Mutating a nanobody against a Knr4/Smi1-like protein

The target is a Knr4/Smi1-like domain-containing protein from Actinomycetes: MVGKRWWTVMEFGEFDALVLRTREGLRTQDYPEGFFPFDSWRSSEEEIERVEQELDVRLPGQYKEFMVRHGGGAFLFVDLLPVVAPGPRAEDLVSVNRDSLRETGFLAVAPVGTGDWWGFTLTGTECDEAVDLRSHDDGLREREAPGFLDFLVRHGLGCDS

The starting nanobody, numbered sequentially along its chain: QVQLVESGGGLVQAGGSLRLSCAASRRTDSISKMAWFRQAPGKEREFVAKIIMSTGVTTYGDSVKGRFTISRDNAEYLVYLQMDSLKPEDTAVYYCAAFARILVGGRLVPQVYWGQGTQVTVSS

All structures and binding outcomes here are computed predictions, with nothing measured in the laboratory.

What does V112G do in the binder's CDR3?

Prediction: The mutant is expected to bind more weakly than its parent, the starting nanobody, which is kept. V112 rests against the target's F35, and with glycine there the model cannot place the binder reliably. Losing the side chain probably removes some nonpolar cover from that ring and may loosen the loop.

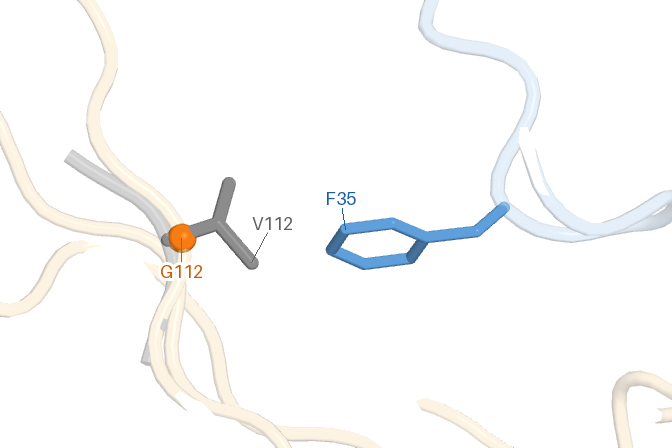
V112G laid onto the parent's pose near target F35, with the old side chain gray, the new residue orange and the target blue. Each close-up shows one of several predicted models, with close polar atoms joined by dashes; only those that persist from model to model count as bonds in the text.

How does F99D, an acid in place of a CDR3 ring, fare?

Prediction: Modelled binding is about the same, so the parent stays. F99 lies against the target's F35 and F77, whereas aspartate keeps F35 and hydrogen-bonds to the target's Y31. Elsewhere, target D79 trades a salt bridge with binder K33 for a hydrogen bond with binder S54. The gains and losses may roughly cancel.

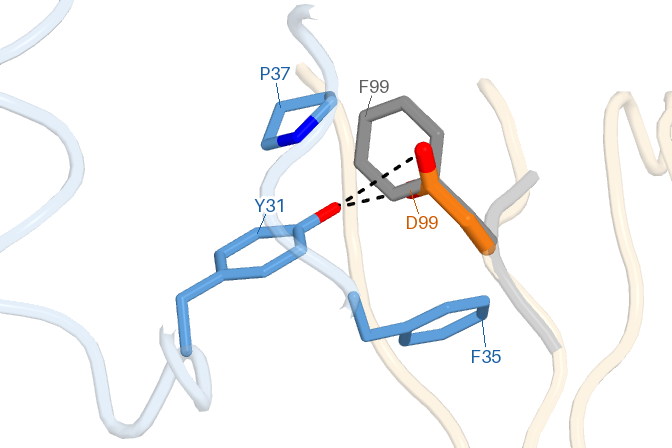
F99D with target Y31, F35 and P37, the parent laid onto the new pose.

What comes of A35K/I52V, spanning CDR1 and CDR2?

Prediction: By the model, this mutant is less likely to bind, and it is dropped. In the parent, A35 touches the target's F35 and I52 its D79, but the mutant has no dependable pose. A long, charged lysine may fit poorly beside the ring, though the shorter valine could also contribute.

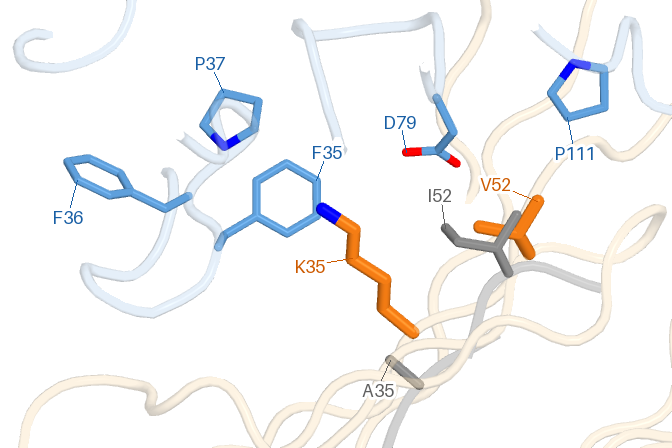
A35K/I52V with target F35, F36, P37, D79 and P111.

And D29Y/P110R, in CDR1 and CDR3?

Prediction: Binding is predicted to be far weaker, and neither mutation is kept. The parent's D29 meets target T114, with a hydrogen bond between their backbones, while its P110 leans on target F77. Both replacements add bulk and alter charge, but without a trustworthy pose the cause remains open.

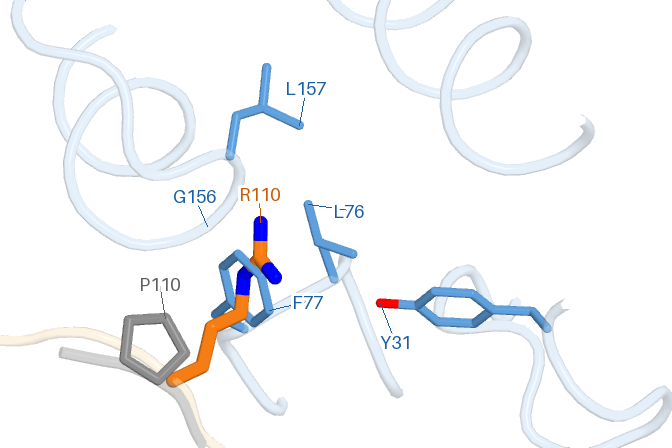
P110R laid onto the parent's pose, with target Y31, L76, F77, G156 and L157.

What happens with F99I in CDR3?

Prediction: This mutant is predicted to bind much more tightly and becomes the parent. Isoleucine gives up the target's F77 and nestles against its Y31, F35 and F36 as the pose shifts. Binder K33 moves its salt bridge from target D79 to D39 and hydrogen-bonds to the backbone of target F36, while binder K50 reaches target F35. A compact, branched hydrocarbon seems to let the binder settle against this aromatic loop in a way that neither phenylalanine nor aspartate does.

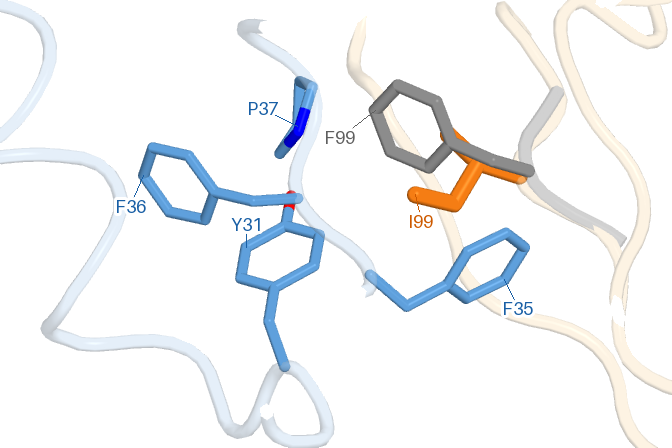
F99I with target Y31, F35, F36 and P37, the previous parent laid onto the new pose.

What is the effect of V57I in CDR2?

Prediction: The model makes binding much less likely, so valine stays. V57 sits among the target's W41, P82, P86 and A90, and isoleucine keeps all but W41. Such a cost for one added carbon suggests a closely fitted hydrophobic pocket.

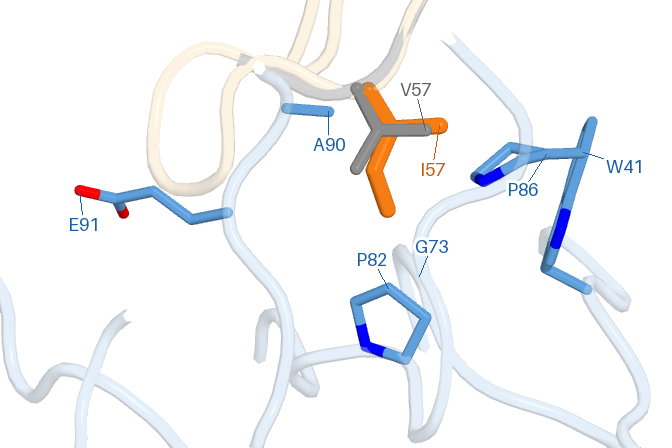
V57I with target W41, G73, P82, P86, A90 and E91.

How does CDR1 respond to S32G/K33W?

Prediction: Computed binding weakens sharply, and the pair is discarded. The parent's S32 only grazes target D79, but its K33 engages the target's F35, F36 backbone and D39. No reliable pose emerges for the mutant. Tryptophan may be too bulky here, or glycine may make the loop too flexible.

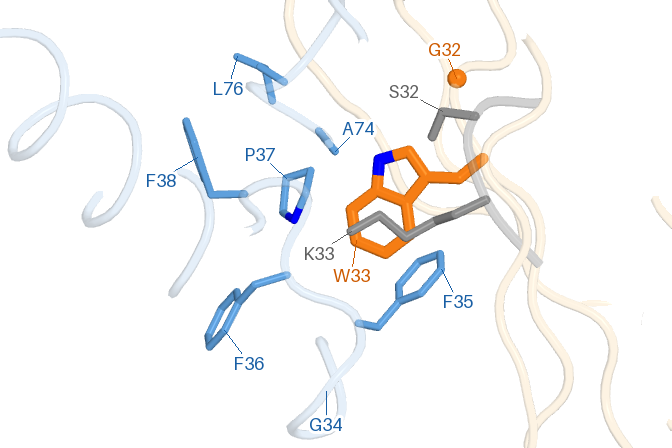
S32G/K33W with target G34 through F38, A74 and L76.

What if the CDR2 valine becomes aromatic, as V57F?

Prediction: Much weaker binding is expected, and the parent stands. Phenylalanine retains the target's W41, P82 and A90, loses P86 and reaches L81 and E91. Meanwhile binder I99 leaves target F36, and binder R101 loses its hydrogen bond to the backbone of target L76. Taken with V57I, this suggests that side chains larger than valine disturb the fit, even when they touch more of the target.

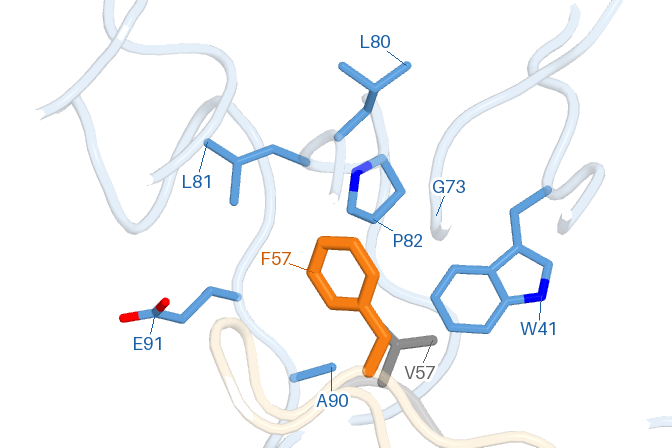
V57F with target W41, G73, L80, L81, P82, A90 and E91.

Where does S32P/L108M, in CDR1 and CDR3, lead?

Prediction: The mutant is far less likely to bind, by the model, and is set aside. Binder residue 32 still skims target D79, residue 108 still rests on target F77, and binder P110 gains packing against target Y31. These contacts do not explain the loss.

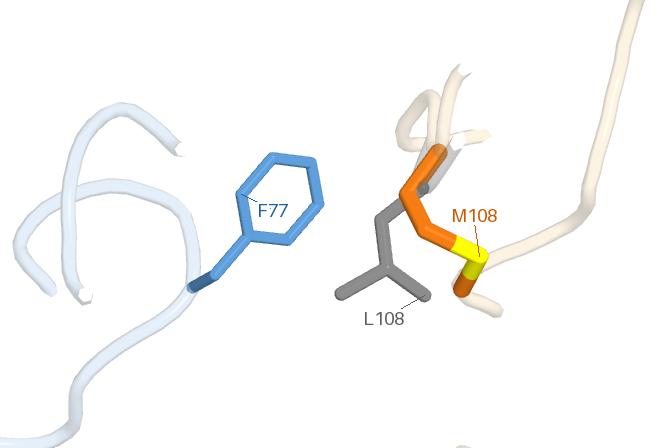
L108M beside target F77.

What does P110A change in CDR3?

Prediction: Modelled binding tightens, and P110A joins F99I in the parent. Proline touches the target's L26, P37, L76 and F77, with a backbone hydrogen bond to its Y31. Alanine keeps only that bond and P37, so added packing is not the reason. Perhaps freeing the backbone from the proline ring lets the loop sit more comfortably.

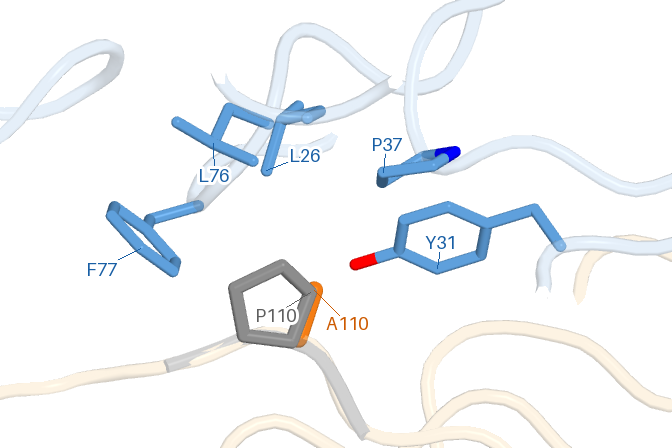
P110A with target L26, Y31, P37, L76 and F77.

How does R101T, also in CDR3, compare?

Prediction: It is predicted to bind far more weakly, so arginine remains. R101 hydrogen-bonds to the backbone of target L76 and V78, lies along F77 and V78, and forms a salt bridge with D79. Threonine retains only the F77 contact. It presumably lacks the reach and positive charge that this stretch of backbone and its acid call for.

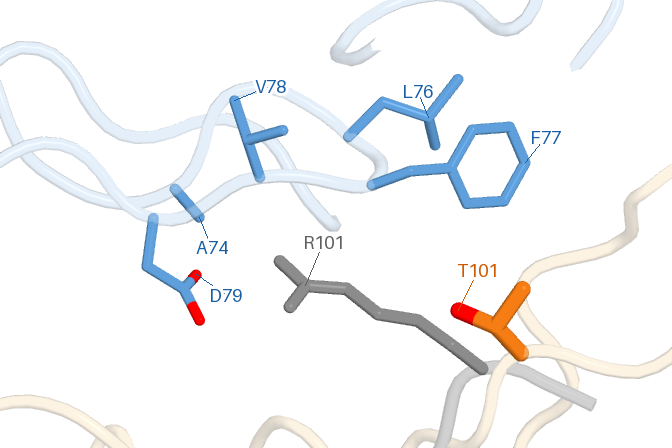
R101T with target A74, L76, F77, V78 and D79.

What about K50R, which exchanges one basic residue for another in CDR2?

Prediction: Binding becomes much less likely in the model, and lysine is retained. K50 hydrogen-bonds to the backbone of target G34, rests against F35 and pairs with D39. With arginine, the binder's placement is uncertain. Since the charge is unchanged, the broader, longer side chain probably fails to match the geometry.

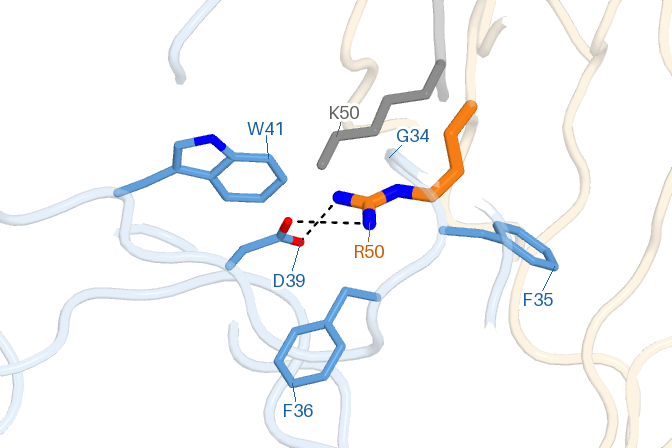
K50R with target G34, F35, F36, D39 and W41.

What follows from I99L, a swap of isomers in CDR3?

Prediction: Predicted binding falls steeply, leaving isoleucine in place. Leucine still meets the target's Y31, F35 and P37 but misses F36, while binder V112 gains contact with target F35. That modest change hardly accounts for so large an effect, although the position of the side chain's branch may matter.

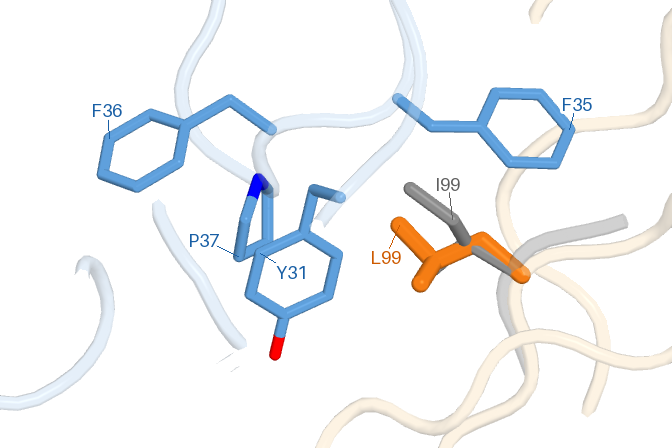
I99L with target Y31, F35, F36 and P37.

How does K33S/T55L, across CDR1 and CDR2, turn out?

Prediction: The model finds this mutant more likely to bind, and both mutations pass into the parent. Serine stays against target F35 but gives up lysine's bonds to D39 and the F36 backbone. Leucine preserves threonine's backbone hydrogen bond with target E91 and adds packing against D79, L81 and P111. Binder R101 also gains a hydrogen bond to the backbone of target F77, while binder I99 loses target F36. The new packing may outweigh the lost bonds, but neither mutation is tested alone.

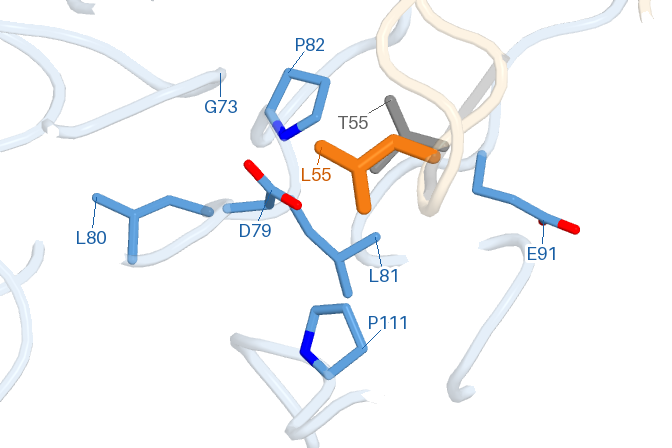
T55L with target G73, D79, L80, L81, P82, E91 and P111.

What results from combining CDR1 and CDR3 mutations as A35K/I99L?

Prediction: The pair is expected to bind far more weakly and is not carried forward. Lysine touches target F35 as alanine does, but leucine only brushes the target's F35, P37 and L76, where isoleucine sits firmly on F35 and P37. The binder's S33, K50 and A97 all lose F35, suggesting a disrupted cradle around that ring. I99L is unfavorable alone in an earlier parent, so lysine's share is unclear.

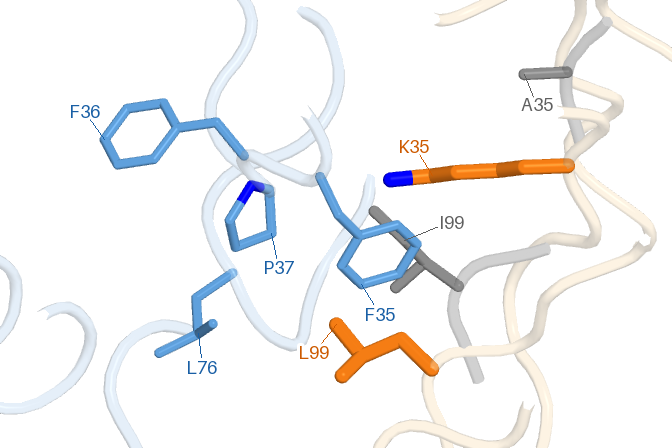
A35K/I99L with target F35, F36, P37 and L76.

What does adding a ring to CDR2 with G56F do?

Prediction: Computed binding is essentially unchanged, and the parent keeps glycine. G56 lies at the fringe of the target's R89 and A90, and phenylalanine makes only glancing contact with these and E91. The ring apparently finds little to bury itself against.

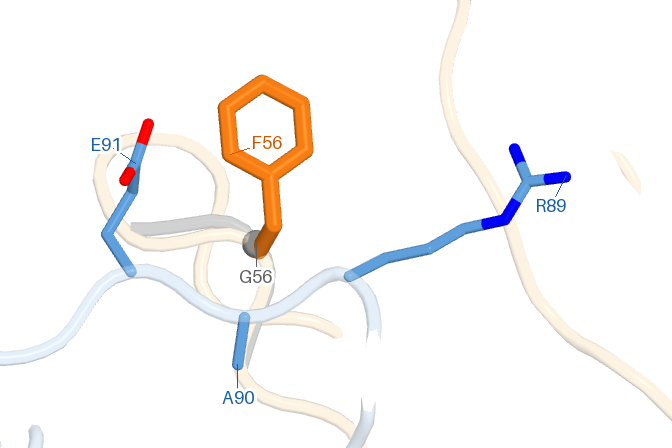
G56F with target R89, A90 and E91.

And what of L55R, which puts a charge in CDR2?

Prediction: This mutant is much less likely to bind, according to the model, so leucine stays. Arginine forms a salt bridge with target E91 and touches P111 and W117, but loses the backbone hydrogen bond with E91 and the packing on D79 and L81. Binder V57 also slips off target P86. The new charge pair seems a poor substitute for the backbone bond that both threonine and leucine support.

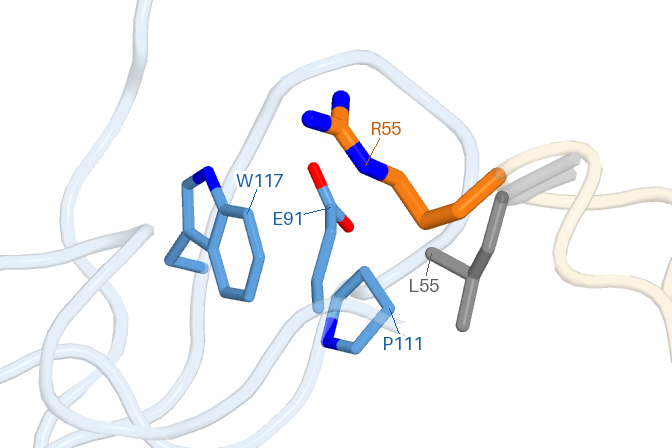
L55R with target E91, P111 and W117, the parent laid onto the new pose.

The best design overall is K33S/T55L/F99I/P110A, predicted to bind far more tightly than the starting nanobody: QVQLVESGGGLVQAGGSLRLSCAASRRTDSISSMAWFRQAPGKEREFVAKIIMSLGVTTYGDSVKGRFTISRDNAEYLVYLQMDSLKPEDTAVYYCAAIARILVGGRLVAQVYWGQGTQVTVSS

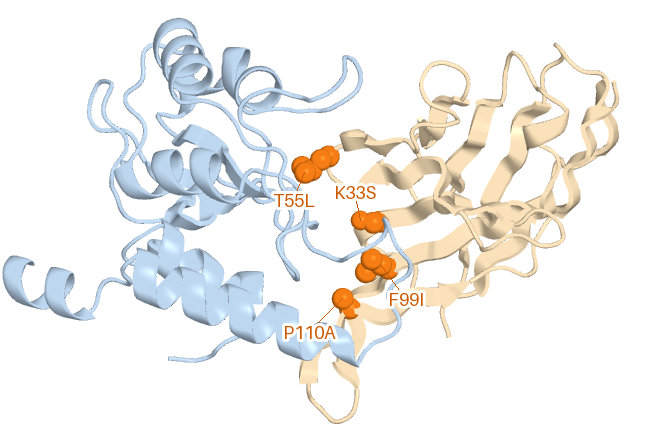
The final complex, with the target pale blue, the binder pale orange and the side chains that differ from the start as orange spheres.

What does this target want from a binder?

The predictions favor a close, largely nonpolar cradle around the target's F35, formed in the confidently modelled final complex by the binder's S33, A35, F37, K50, A97 and I99. Isoleucine is preferred at 99 over phenylalanine, aspartate and leucine. Nearby, binder V112 covers target Y31 and P32, and alanine suits position 110 better than proline.

They also favor particular basic side chains facing the target's acids: lysine at 50 for D39 and the G34 backbone, and arginine at 101 for D79 and the backbone from L76 to V78. In CDR2 they prefer valine at 57, against target W41 and P82, and leucine at 55, against target L81 and P111, although leucine's advantage over threonine is seen only together with K33S.

The changes to avoid, by the model, are enlarging binder residue 57, shortening 101 to threonine, stripping 112 to glycine and placing arginine at 50 or 55. Tryptophan at 33 and lysine at 35 are suspect, though tested only in pairs, and a ring at 56 brings no evident benefit. Exact shape appears to matter as much as chemical class, since swaps as mild as V57I, K50R and I99L all carry large predicted costs.